At the centre of this site on the addiction module toxin RelE, from Pseudomonadota, is a tyrosine that both chains of an antibody Fv lean on. It sits on a short stretch of strand between acidic side chains, with helices to either side.

Target sequence: MRVISKKPLREFWQRHPESRPMLEDWFRKASGLSAISFPALRQSFGSADYVDGFTLFDVGGNRYRIAAVVHYDKQRMYVRQVMTHAECDRNDWRKK

Starting Fv: VH: QVQLQESGPGLVKPSQTLSLTCSFSGFPLTTGYYAVGWIRQPSGKGLEWLAYINYDDDKYYNPSLKSRLTISKDTSKNQVSLKITSVTAADTAVYFCAREGRLSYDYWGQGTLVTVSS VL: DIQMTQSTSSLSASVGDRVTITCRASQRLNYGAAWYQQKPGKAVKLLIYYANVLGSGVPSRFSGSGSGTDYTLTISSLQQEDFATYFCQQSDSIPFTFGQGTKLEIK

In silico complex, binder last:
Amino acid sequence: MRVISKKPLREFWQRHPESRPMLEDWFRKASGLSAISFPALRQSFGSADYVDGFTLFDVGGNRYRIAAVVHYDKQRMYVRQVMTHAECDRNDWRKK
Amino acid sequence: QVQLQESGPGLVKPSQTLSLTCSFSGFPLTTGYYAVGWIRQPSGKGLEWLAYINYDDDKYYNPSLKSRLTISKDTSKNQVSLKITSVTAADTAVYFCAREGRLSYDYWGQGTLVTVSS
Amino acid sequence: DIQMTQSTSSLSASVGDRVTITCRASQRLNYGAAWYQQKPGKAVKLLIYYANVLGSGVPSRFSGSGSGTDYTLTISSLQQEDFATYFCQQSDSIPFTFGQGTKLEIK
């Protein structure tokens, strides 16, 4: 899938340098993914969940989360936010 | 321990408003990922989704019934309410409330029978 | 609206049988189907979500599969407690629709 964009990942690891290797690994894996559905995506990302129109990925075990909008018909993934698990639990990232 | 329990009037006359309450425990409806929905089942028939309300107070309704449905929550009481206006015999069913998460309903109440009759 | 069709309304089987229940969506689902079990006098139970993920506390003899428009629930070796009605459901778009149900009966 085409991941749009790497910018939120870079901005996050500038604030959290220890996250960079894990976020780069996620980016490579997501970029190489050819999933036509969420169940197919879960074959590669077994901890992925759906929340309010977002696909929520676990990165670095339970340390980080990526919220993305996935368009299966276009094979595109829009990164909306990269966060710690604590930031994710506060729900600010789901503001509509 | 997640639990949901429906309460309703049992018997409602045609043209009246049916009011249902779901009392729940074991999960928050103020933050998190959950919603509470209403599903009904007429005797010997399938399940019909009616509405749900999420933690963020977003409300979603079955379009075929939307003009007659109102869903609301009272998070201080851990309650979700559903009202159905202008009821007819076609509204006779068992009414369930259920918790929604991960695009599915993982915990259901036992159901409450509502009969619409003169 | 997305229609969910369970072509078999009832199915007879014996304890120990492998049973497959099918469900067809009127259009491709991005998030797959969920499957539920209903018994008289008991709360409805979630069995499968995301097409193939087992619900909490659900026995491993239950499995789900499928993609696109075609989804299946499989019970690998029927137990006496599995005689019930089974429903599929989609959550791709409102209204979230259920199949008509498949009643699994003792042969």
């Amino acid at each position: 899938m085409r991941v749009i964009s790497k910018k939120p990942l870079r901005e996050f690891w500038q604030r959290h340098p220890e996250s960079r290797p894990m976020l780069e690994d996620w980016f490579r894996k997501a970029s190489g993914l050819s999933a036509i559905s969420f169940p197919a995506l879960r074959q590669s990302f077994g901890s992925a969940d759906y929340v309010d129109g977002f696909t929520l990925f676990d990165v670095g075990g339970n340390r980080y989360r990526i919220a993305a909008v996935v368009h299966y018909d276009k094979q595109r993934m829009y990164v909306r936010q990269v966060m710690t698990h604590a930031e994710c639990d506060r729900n600010d990232w789901r503001k509509k | 321990q997640v639990q949901l329990q429906e309460s309703g009037p049992g018997l409602v006359k045609p043209s009246q408003t049916l009011s249902l309450t779901c009392s729940f425990s074991g999960f928050p409806l103020t933050t998190g990922y959950y919603a509470v929905g209403w599903i009904r089942q007429p005797s010997g028939k399938g399940l019909e989704w009616l509405a749900y309300i999420n933690y963020d107070d977003d409300k979603y309704y079955n379009p075929s019934l939307k003009s007659r449905l109102t869903i609301s929550k009272d998070t201080s009481k851990n309650q979700v309410s559903l009202k159905i206006t202008s009821v007819t015999a076609a509204d006779t069913a068992v009414y369930f409330c259920a918790r929604e998460g991960r695009l599915s309903y993982d915990y259901w109440g036992q159901g409450t029978l509502v009969t619409v009759s003169s | 609206d997305i229609q969910m069709t369970q072509s078999t309304s009832s199915l007879s089987a014996s304890v120990g049988d492998r049973v497959t229940i099918t469900c067809r969506a009127s259009q491709r689902l991005n998030y797959g189907a969920a499957w539920y079990q209903q018994k008289p006098g008991k709360a409805v139970k979630l069995l499968i979500y995301y097409a193939n993920v087992l619900g909490s506390g659900v026995p491993s003899r239950f499995s789900g599969s499928g993609s696109g428009t075609d989804y299946t629930l499989t019970i690998s070796s029927l137990q006496q407690e599995d005689f019930a009605t089974y429903f599929c459901q989609q959550s791709d778009s409102i209204p979230f629709t259920f199949g008509q149900g498949t009643k699994l009966e003792i042969k």

All structures and binding outcomes here come from computation, and none is measured. Residues are numbered sequentially along each chain, without an antibody scheme.

That tyrosine is target Tyr50. At the start, the light chain covers it along with target Phe38, Pro39 and Tyr72. The heavy chain runs along target Asp49 to Asp52 and reaches Arg94. Each trial mutates the best design so far, the incumbent, and is compared with it.

## Trial 1: heavy G32M

Heavy Gly32 in CDR-H1 offers only a backbone hydrogen bond to target Arg94. Methionine is predicted to improve binding, and this variant becomes the incumbent. The new side chain nestles among target Val51, Cys88, Asn91, Trp93 and Arg94, probably filling space that glycine leaves empty. The backbones of heavy Met32 and Thr30 now bond to target Asn91, and heavy Tyr33 bonds to target Asp89.

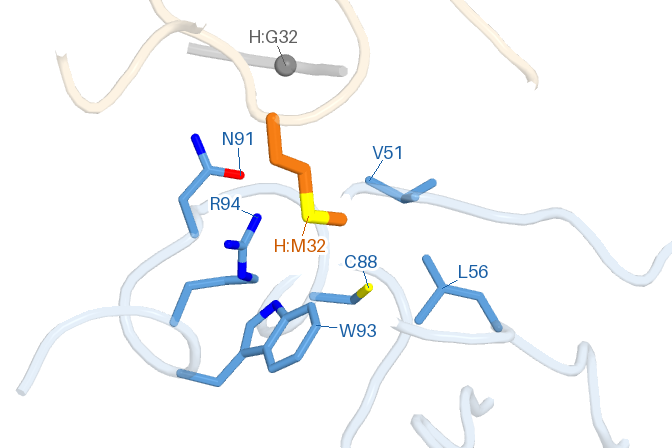
Heavy G32M, with the old residue gray, the new one orange, and target residues including Val51, Cys88 and Trp93 blue. Here and below, any dashes link polar atoms that lie close in one sampled model; the text follows the consensus of the predictions, so the two can differ.

## Trial 2: heavy M32G + heavy S104P + light N30I

Heavy Met32 occupies the patch around target Trp93, while heavy Ser104 has no lasting contact. Light Asn30 rests on target Tyr72 and pairs backbones with target Phe38. Predicted affinity is far lower, so the incumbent stays. No reliable pose emerges. Losing the methionine plausibly contributes, but proline could also distort CDR-H3.

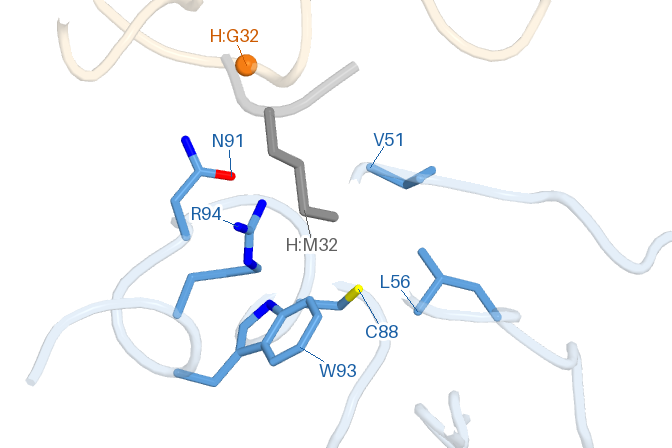
Heavy M32G laid onto the incumbent's pose, near target Val51, Cys88 and Trp93.

## Trial 3: heavy M32L + light Y50I + light V53Y

Heavy Met32 changes in its patch along with two CDR-L2 residues. Light Tyr50 lies against target Phe38 and Arg42 and hydrogen-bonds to target Asp49 and the target Tyr50 backbone, while light Val53 grazes Arg42. The set is computed to be strongly unfavorable and is dropped. With no dependable pose, blame is hard to assign, although isoleucine cannot supply the tyrosine's side-chain hydrogen bonds.

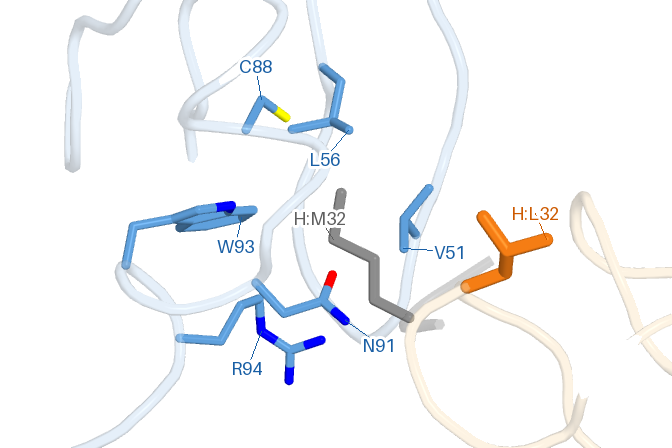
Heavy M32L superimposed on the incumbent's pose, beside target Val51, Asn91 and Trp93.

## Trial 4: heavy Y55W + heavy E100M + light N30F

Heavy Tyr55 in CDR-H2 contacts target Asn91 and Arg94, hydrogen-bonding to the latter. Heavy Glu100 has no steady partner on the target, and light Asn30 meets target Tyr72. The modelled interaction gets stronger, and all three mutations carry forward.

Heavy Trp55 bonds to target Asp52 and spreads over Asn91, Arg94 and Lys95. Light Phe30 keeps the backbone bond to target Phe38 and touches Tyr72 and Asp73. The broader packing may outweigh heavy Asp56 drawing close to the like-charged target Asp52, but no mutation can take sole credit.

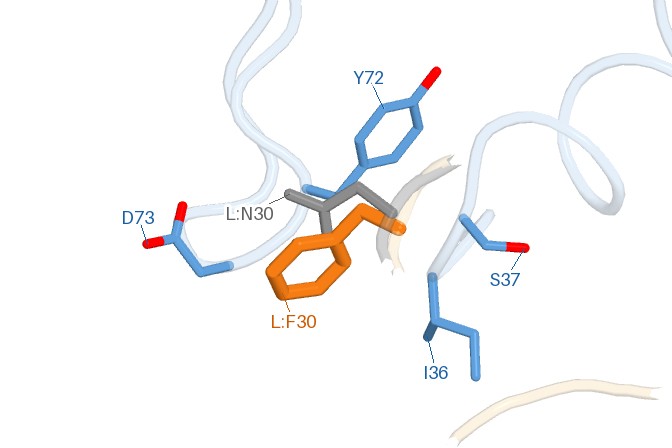
Light N30F with target Ile36, Ser37, Tyr72 and Asp73.

## Trial 5: heavy L103K

Heavy Leu103 in CDR-H3 sits against target Tyr50. Lysine is predicted to impair binding, and the incumbent stands. It still reaches the ring, though light Phe30 loses target Asp73. Placing a charge there without a gained partner may be the cost.

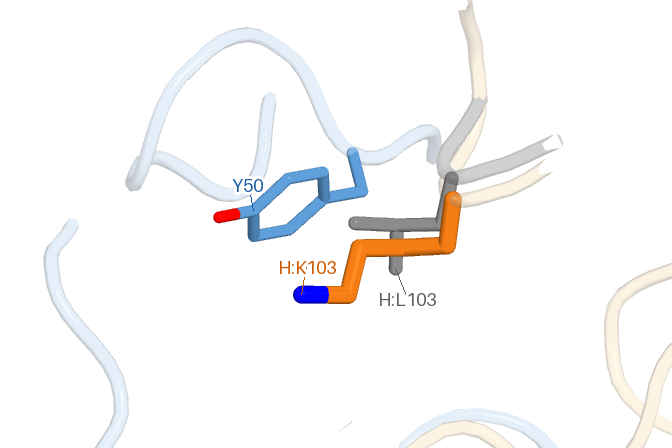
Heavy L103K beside target Tyr50.

## Trial 6: heavy G101R + heavy L103K + light F30I

Heavy Gly101 makes no consistent contact, heavy Leu103 touches target Tyr50, and light Phe30 covers target Tyr72 and Asp73. Predicted affinity is higher, making this the new incumbent.

Heavy Arg101 finds no steady partner, heavy Lys103 stays on target Tyr50, and light Ile30 retains target Tyr72 and the Phe38 backbone bond. Heavy Tyr33 loses a bond to target Arg65, and light Tyr31 leaves Tyr72. These contacts do not explain the gain. Since L103K alone is computed to be unfavorable, the benefit presumably comes from the other mutations or the combination.

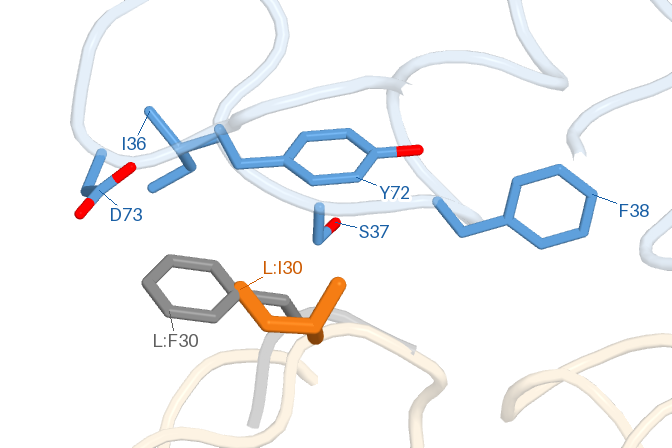
Light F30I with target Phe38, Tyr72 and Asp73.

## Trial 7: light G32K

Light Gly32 in CDR-L1 just brushes target Pro39. With lysine, the modelled interaction gets much weaker, and the mutation is discarded. The complex has no trustworthy pose, which suggests that a long, charged side chain does not fit so close to the target helix.

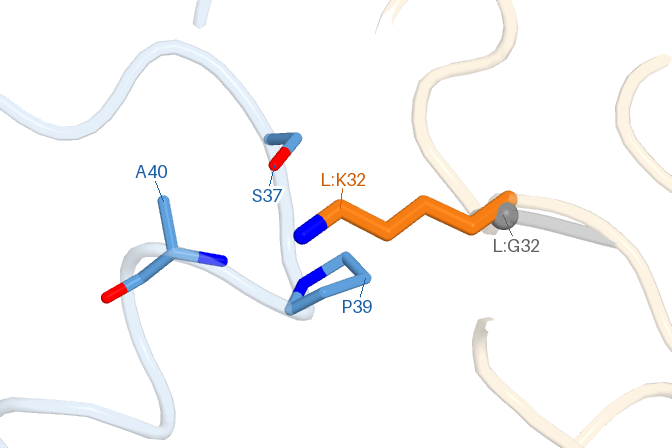
Light G32K laid onto the incumbent's pose, near target Ser37, Pro39 and Ala40.

## Trial 8: heavy Y33N + heavy W55S + light Y31K

Heavy Tyr33 engages target Val51 and Asp89, heavy Trp55 meets target Asp52 and Arg94, and light Tyr31 lies on target Phe38 and Tyr50. Replacing them is predicted to impair binding severely, and nothing is kept. No convincing complex forms in the model, probably because aromatic surface disappears from both chains at once.

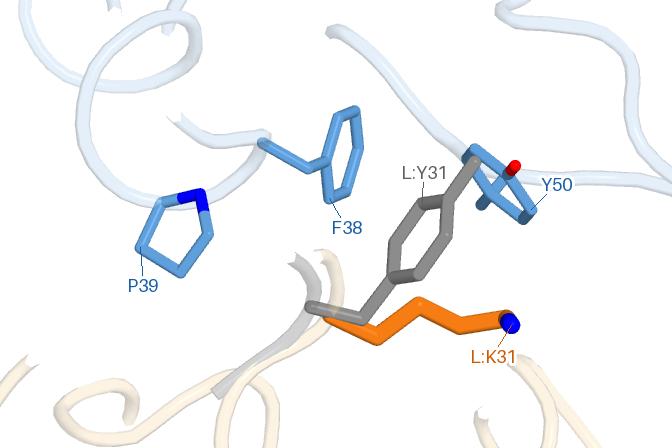
Light Y31K with target Phe38, Pro39 and Tyr50.

## Trial 9: heavy Y33F

Heavy Tyr33 rests on target Val51 and hydrogen-bonds to Asp89. Removing its hydroxyl is computed to be unfavorable, so tyrosine stays. Phenylalanine preserves the packing and loses only the hydrogen bond, fairly clean evidence that this bond matters in the model.

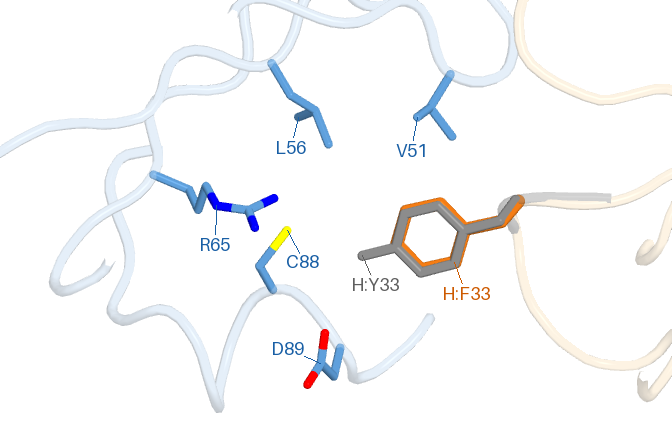
Heavy Y33F among target Val51, Arg65 and Asp89.

## Trial 10: heavy N54D + heavy R102K + light Y31W

Heavy Asn54 bonds to target Asp52, heavy Arg102 forms a salt bridge with target Asp49, and light Tyr31 contacts target Phe38 and Tyr50. Predicted affinity is much lower, and the incumbent remains. The pose is too uncertain to read. Aspartate might repel Asp52, lysine has less reach than arginine, and tryptophan might crowd its neighbours.

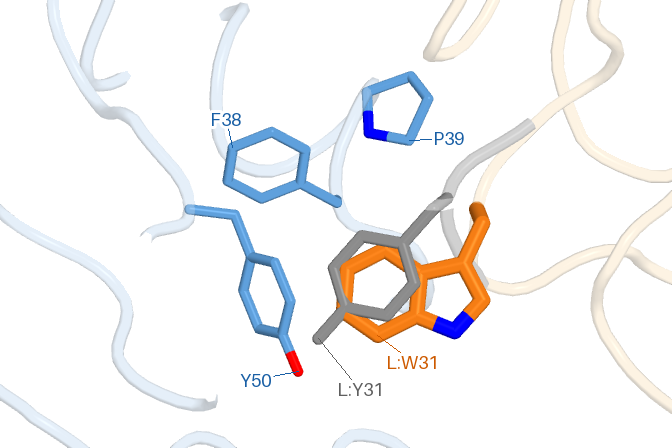
Light Y31W beside target Phe38, Pro39 and Tyr50.

## Trial 11: heavy T31L + heavy M32Q + light R28W

Heavy Thr31 skims target Asn91, heavy Met32 fills the adjoining patch, and light Arg28 bonds to the backbone of target Ile36. The modelled interaction gets weaker, and the set is dropped.

Heavy Gln32 keeps most of the packing and adds hydrogen bonds to target Asn91 and the Cys88 backbone, while heavy Leu31 remains peripheral. Light Trp28 trades the Ile36 bond for packing. The patch may prefer a nonpolar occupant despite those added bonds, though losing the arginine could matter too.

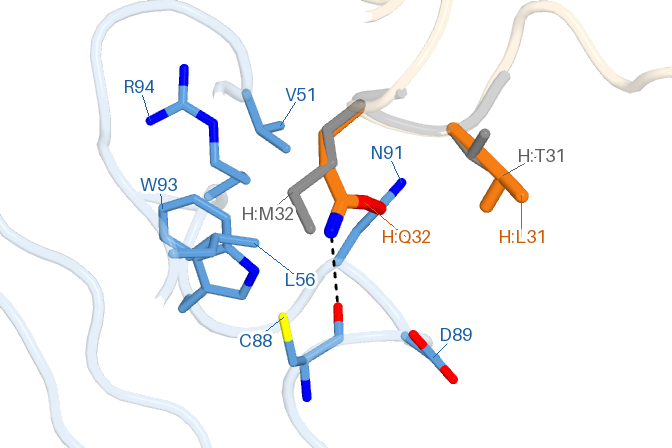
Heavy M32Q + heavy T31L with target Cys88, Asp89, Asn91 and Trp93.

## Trial 12: heavy Y33F + light Y31M + light Y50I

Heavy Tyr33 bonds to target Asp89. Both light tyrosines press on target Phe38 and Tyr50, and light Tyr50 also bonds to the target strand. The combination is computed to be highly unfavorable and is set aside.

All the replacements still pack, and heavy Arg101 gains a salt bridge to target Asp49. However, the tyrosines' hydrogen bonds vanish, as do those from heavy Thr30 and Trp55. Hydrophobic contact apparently cannot substitute for this polar network.

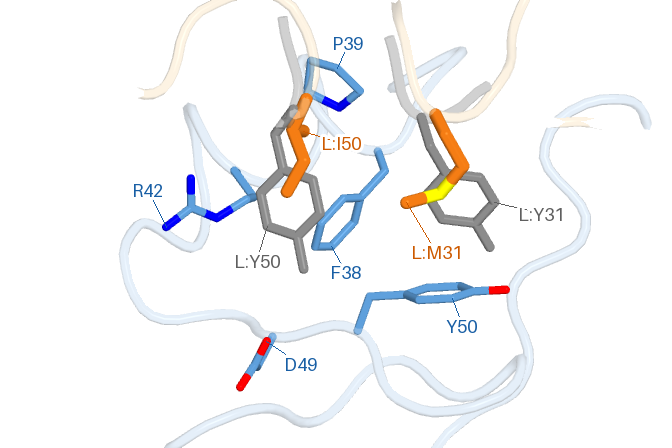
Light Y50I + light Y31M with target Phe38, Arg42, Asp49 and Tyr50.

## Trial 13: heavy M32G + heavy Y34H + heavy N54S

Heavy Met32 packs around target Trp93, heavy Tyr34 has no regular contact, and heavy Asn54 bonds to target Asp52. Predicted affinity is lower, leaving the incumbent in place. Glycine returns to its backbone bond with target Arg94, and neither histidine nor serine engages. Neighbouring bonds to target Asn91, Asp89 and Asp52 also go, consistent with methionine helping to seat CDR-H1.

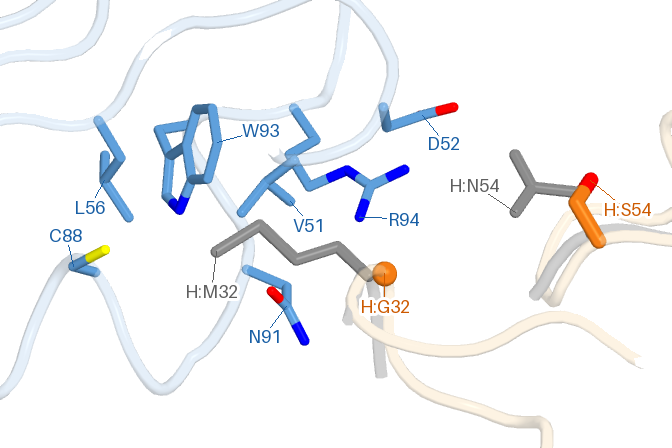
Heavy M32G + heavy N54S near target Val51, Asp52, Trp93 and Arg94.

## Trial 14: heavy M32G + heavy N54T + heavy W55N

Heavy Met32 holds its usual patch, heavy Asn54 and Trp55 both bond to target Asp52, and the tryptophan also covers target Arg94. These mutations are predicted to impair binding and are not kept. The new residues make glancing contact at most, and bonds to target Asn91 and Asp89 disappear again. A new salt bridge from heavy Asp56 to target Arg94 seems insufficient compensation.

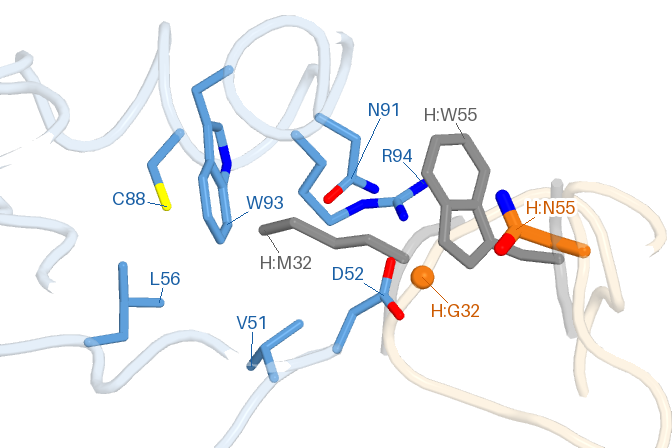
Heavy M32G + heavy W55N near target Asp52, Asn91 and Arg94.

## Trial 15: heavy W55E

Heavy Trp55 donates a hydrogen bond to target Asp52 while lying against Arg94. With glutamate, the modelled interaction gets far weaker, so tryptophan stays.

Heavy Glu55 and Asp56 both form salt bridges with target Arg94, but heavy positions 54 and 55 no longer bond to Asp52. Heavy Thr30 also loses target Asn91, and light Tyr50 loses its packing against target Tyr50. The likely problem is lost aromatic surface plus another acid near Asp52.

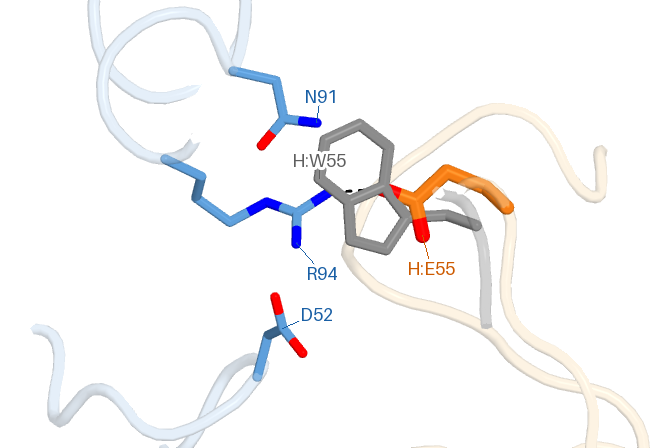
Heavy W55E with target Asp52, Asn91 and Arg94.

## Trial 16: heavy N54K

Heavy Asn54 in CDR-H2 hydrogen-bonds to target Asp52. Predicted affinity is about the same with lysine, and the incumbent is retained. A salt bridge replaces the bond, while heavy Met32 shifts from target Cys88 and Asn91 toward Asp52, and heavy Thr30 switches from target Asn91 to Arg94. Gains and losses may simply cancel.

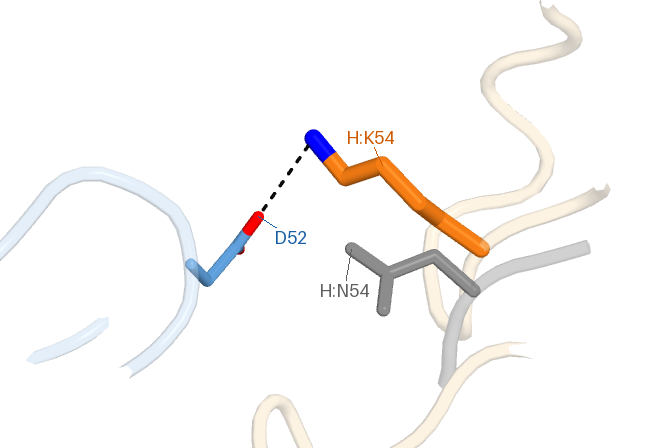
Heavy N54K beside target Asp52.

## Trial 17: heavy T30Q + heavy M32F + heavy R102E

Heavy Thr30 bonds through its backbone to target Asn91, heavy Met32 packs alongside, and heavy Arg102 pairs with target Asp49. The result is computed to be very unfavorable and is rejected.

Phenylalanine touches the same residues as methionine, but glutamine only grazes Asn91 and glutamate faces the like-charged Asp49. Light Tyr50 loses its bond to that aspartate, and heavy Asn54 and Trp55 lose theirs to target Asp52. Charge reversal is the leading suspect, though it is not tested alone.

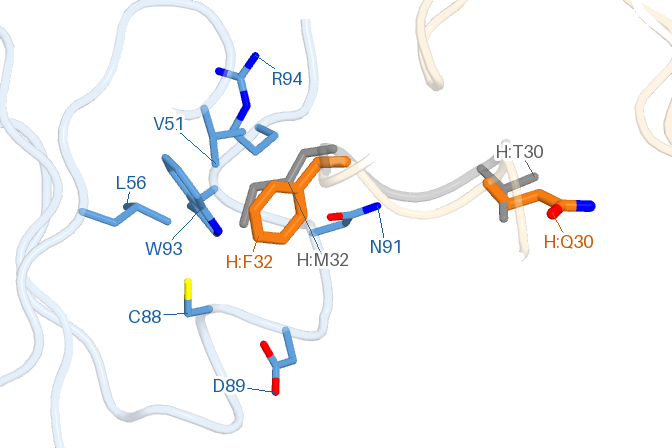
Heavy M32F + heavy T30Q with target Cys88, Asn91 and Trp93.

## Trial 18: heavy A35K

Heavy Ala35 in CDR-H1 has no stable contact with the target. Lysine is computed to be roughly neutral and is not adopted. It forms a salt bridge with target Asp52, and heavy Arg101 gains one with target Asp49. Meanwhile heavy Trp55 loses its bond to Asp52 and light Arg28 its bond to target Ile36, so this looks like an exchange of partners.

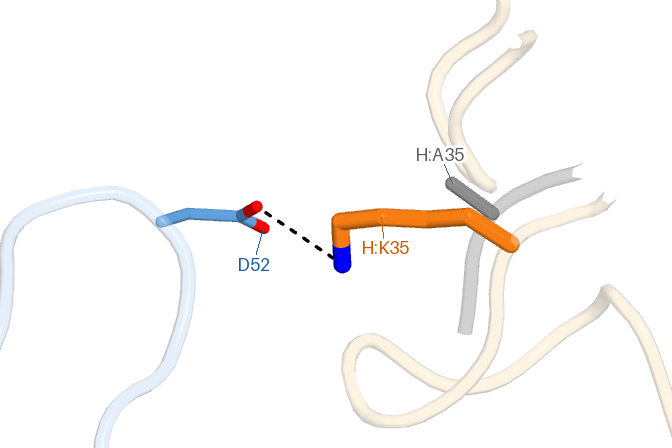
Heavy A35K beside target Asp52.

## The final design and what the target wants

The best design comes from trial 6, with predicted affinity far higher than the start's. It carries heavy G32M + Y55W + E100M + G101R + L103K and light N30I.

Final Fv: VH: QVQLQESGPGLVKPSQTLSLTCSFSGFPLTTMYYAVGWIRQPSGKGLEWLAYINWDDDKYYNPSLKSRLTISKDTSKNQVSLKITSVTAADTAVYFCARMRRKSYDYWGQGTLVTVSS VL: DIQMTQSTSSLSASVGDRVTITCRASQRLIYGAAWYQQKPGKAVKLLIYYANVLGSGVPSRFSGSGSGTDYTLTISSLQQEDFATYFCQQSDSIPFTFGQGTKLEIK

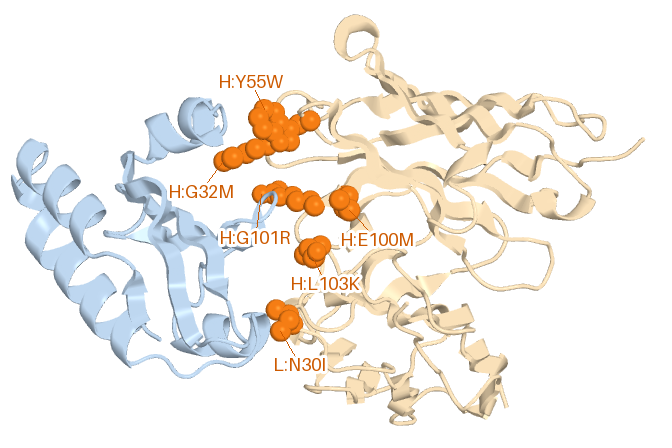
The final complex, with the target pale blue, the binder pale orange and side chains that differ from the start as orange spheres.

On the heavy chain, the predictions favor a flexible, nonpolar methionine at position 32 against target Val51, Cys88 and Trp93. They also favor aromatics that donate hydrogen bonds: heavy Tyr33 to target Asp89, and heavy Trp55 to target Asp52 while covering Arg94. Heavy position 54 accepts asparagine or lysine, and heavy Arg102 appears well matched to target Asp49.

On the light chain, the favored designs keep Tyr31 and Tyr50 around target Phe38 and the central strand, although that evidence comes from combined mutations. Light position 30 holds its backbone bond with several side chains, whereas light position 32 probably needs to stay small.

The predictions argue against adding acids near target Asp49 or Asp52, stripping hydroxyls from contacting tyrosines, and trading aromatic packing for a salt bridge. Extra salt bridges to Asp52 bring no clear predicted gain when they displace existing contacts.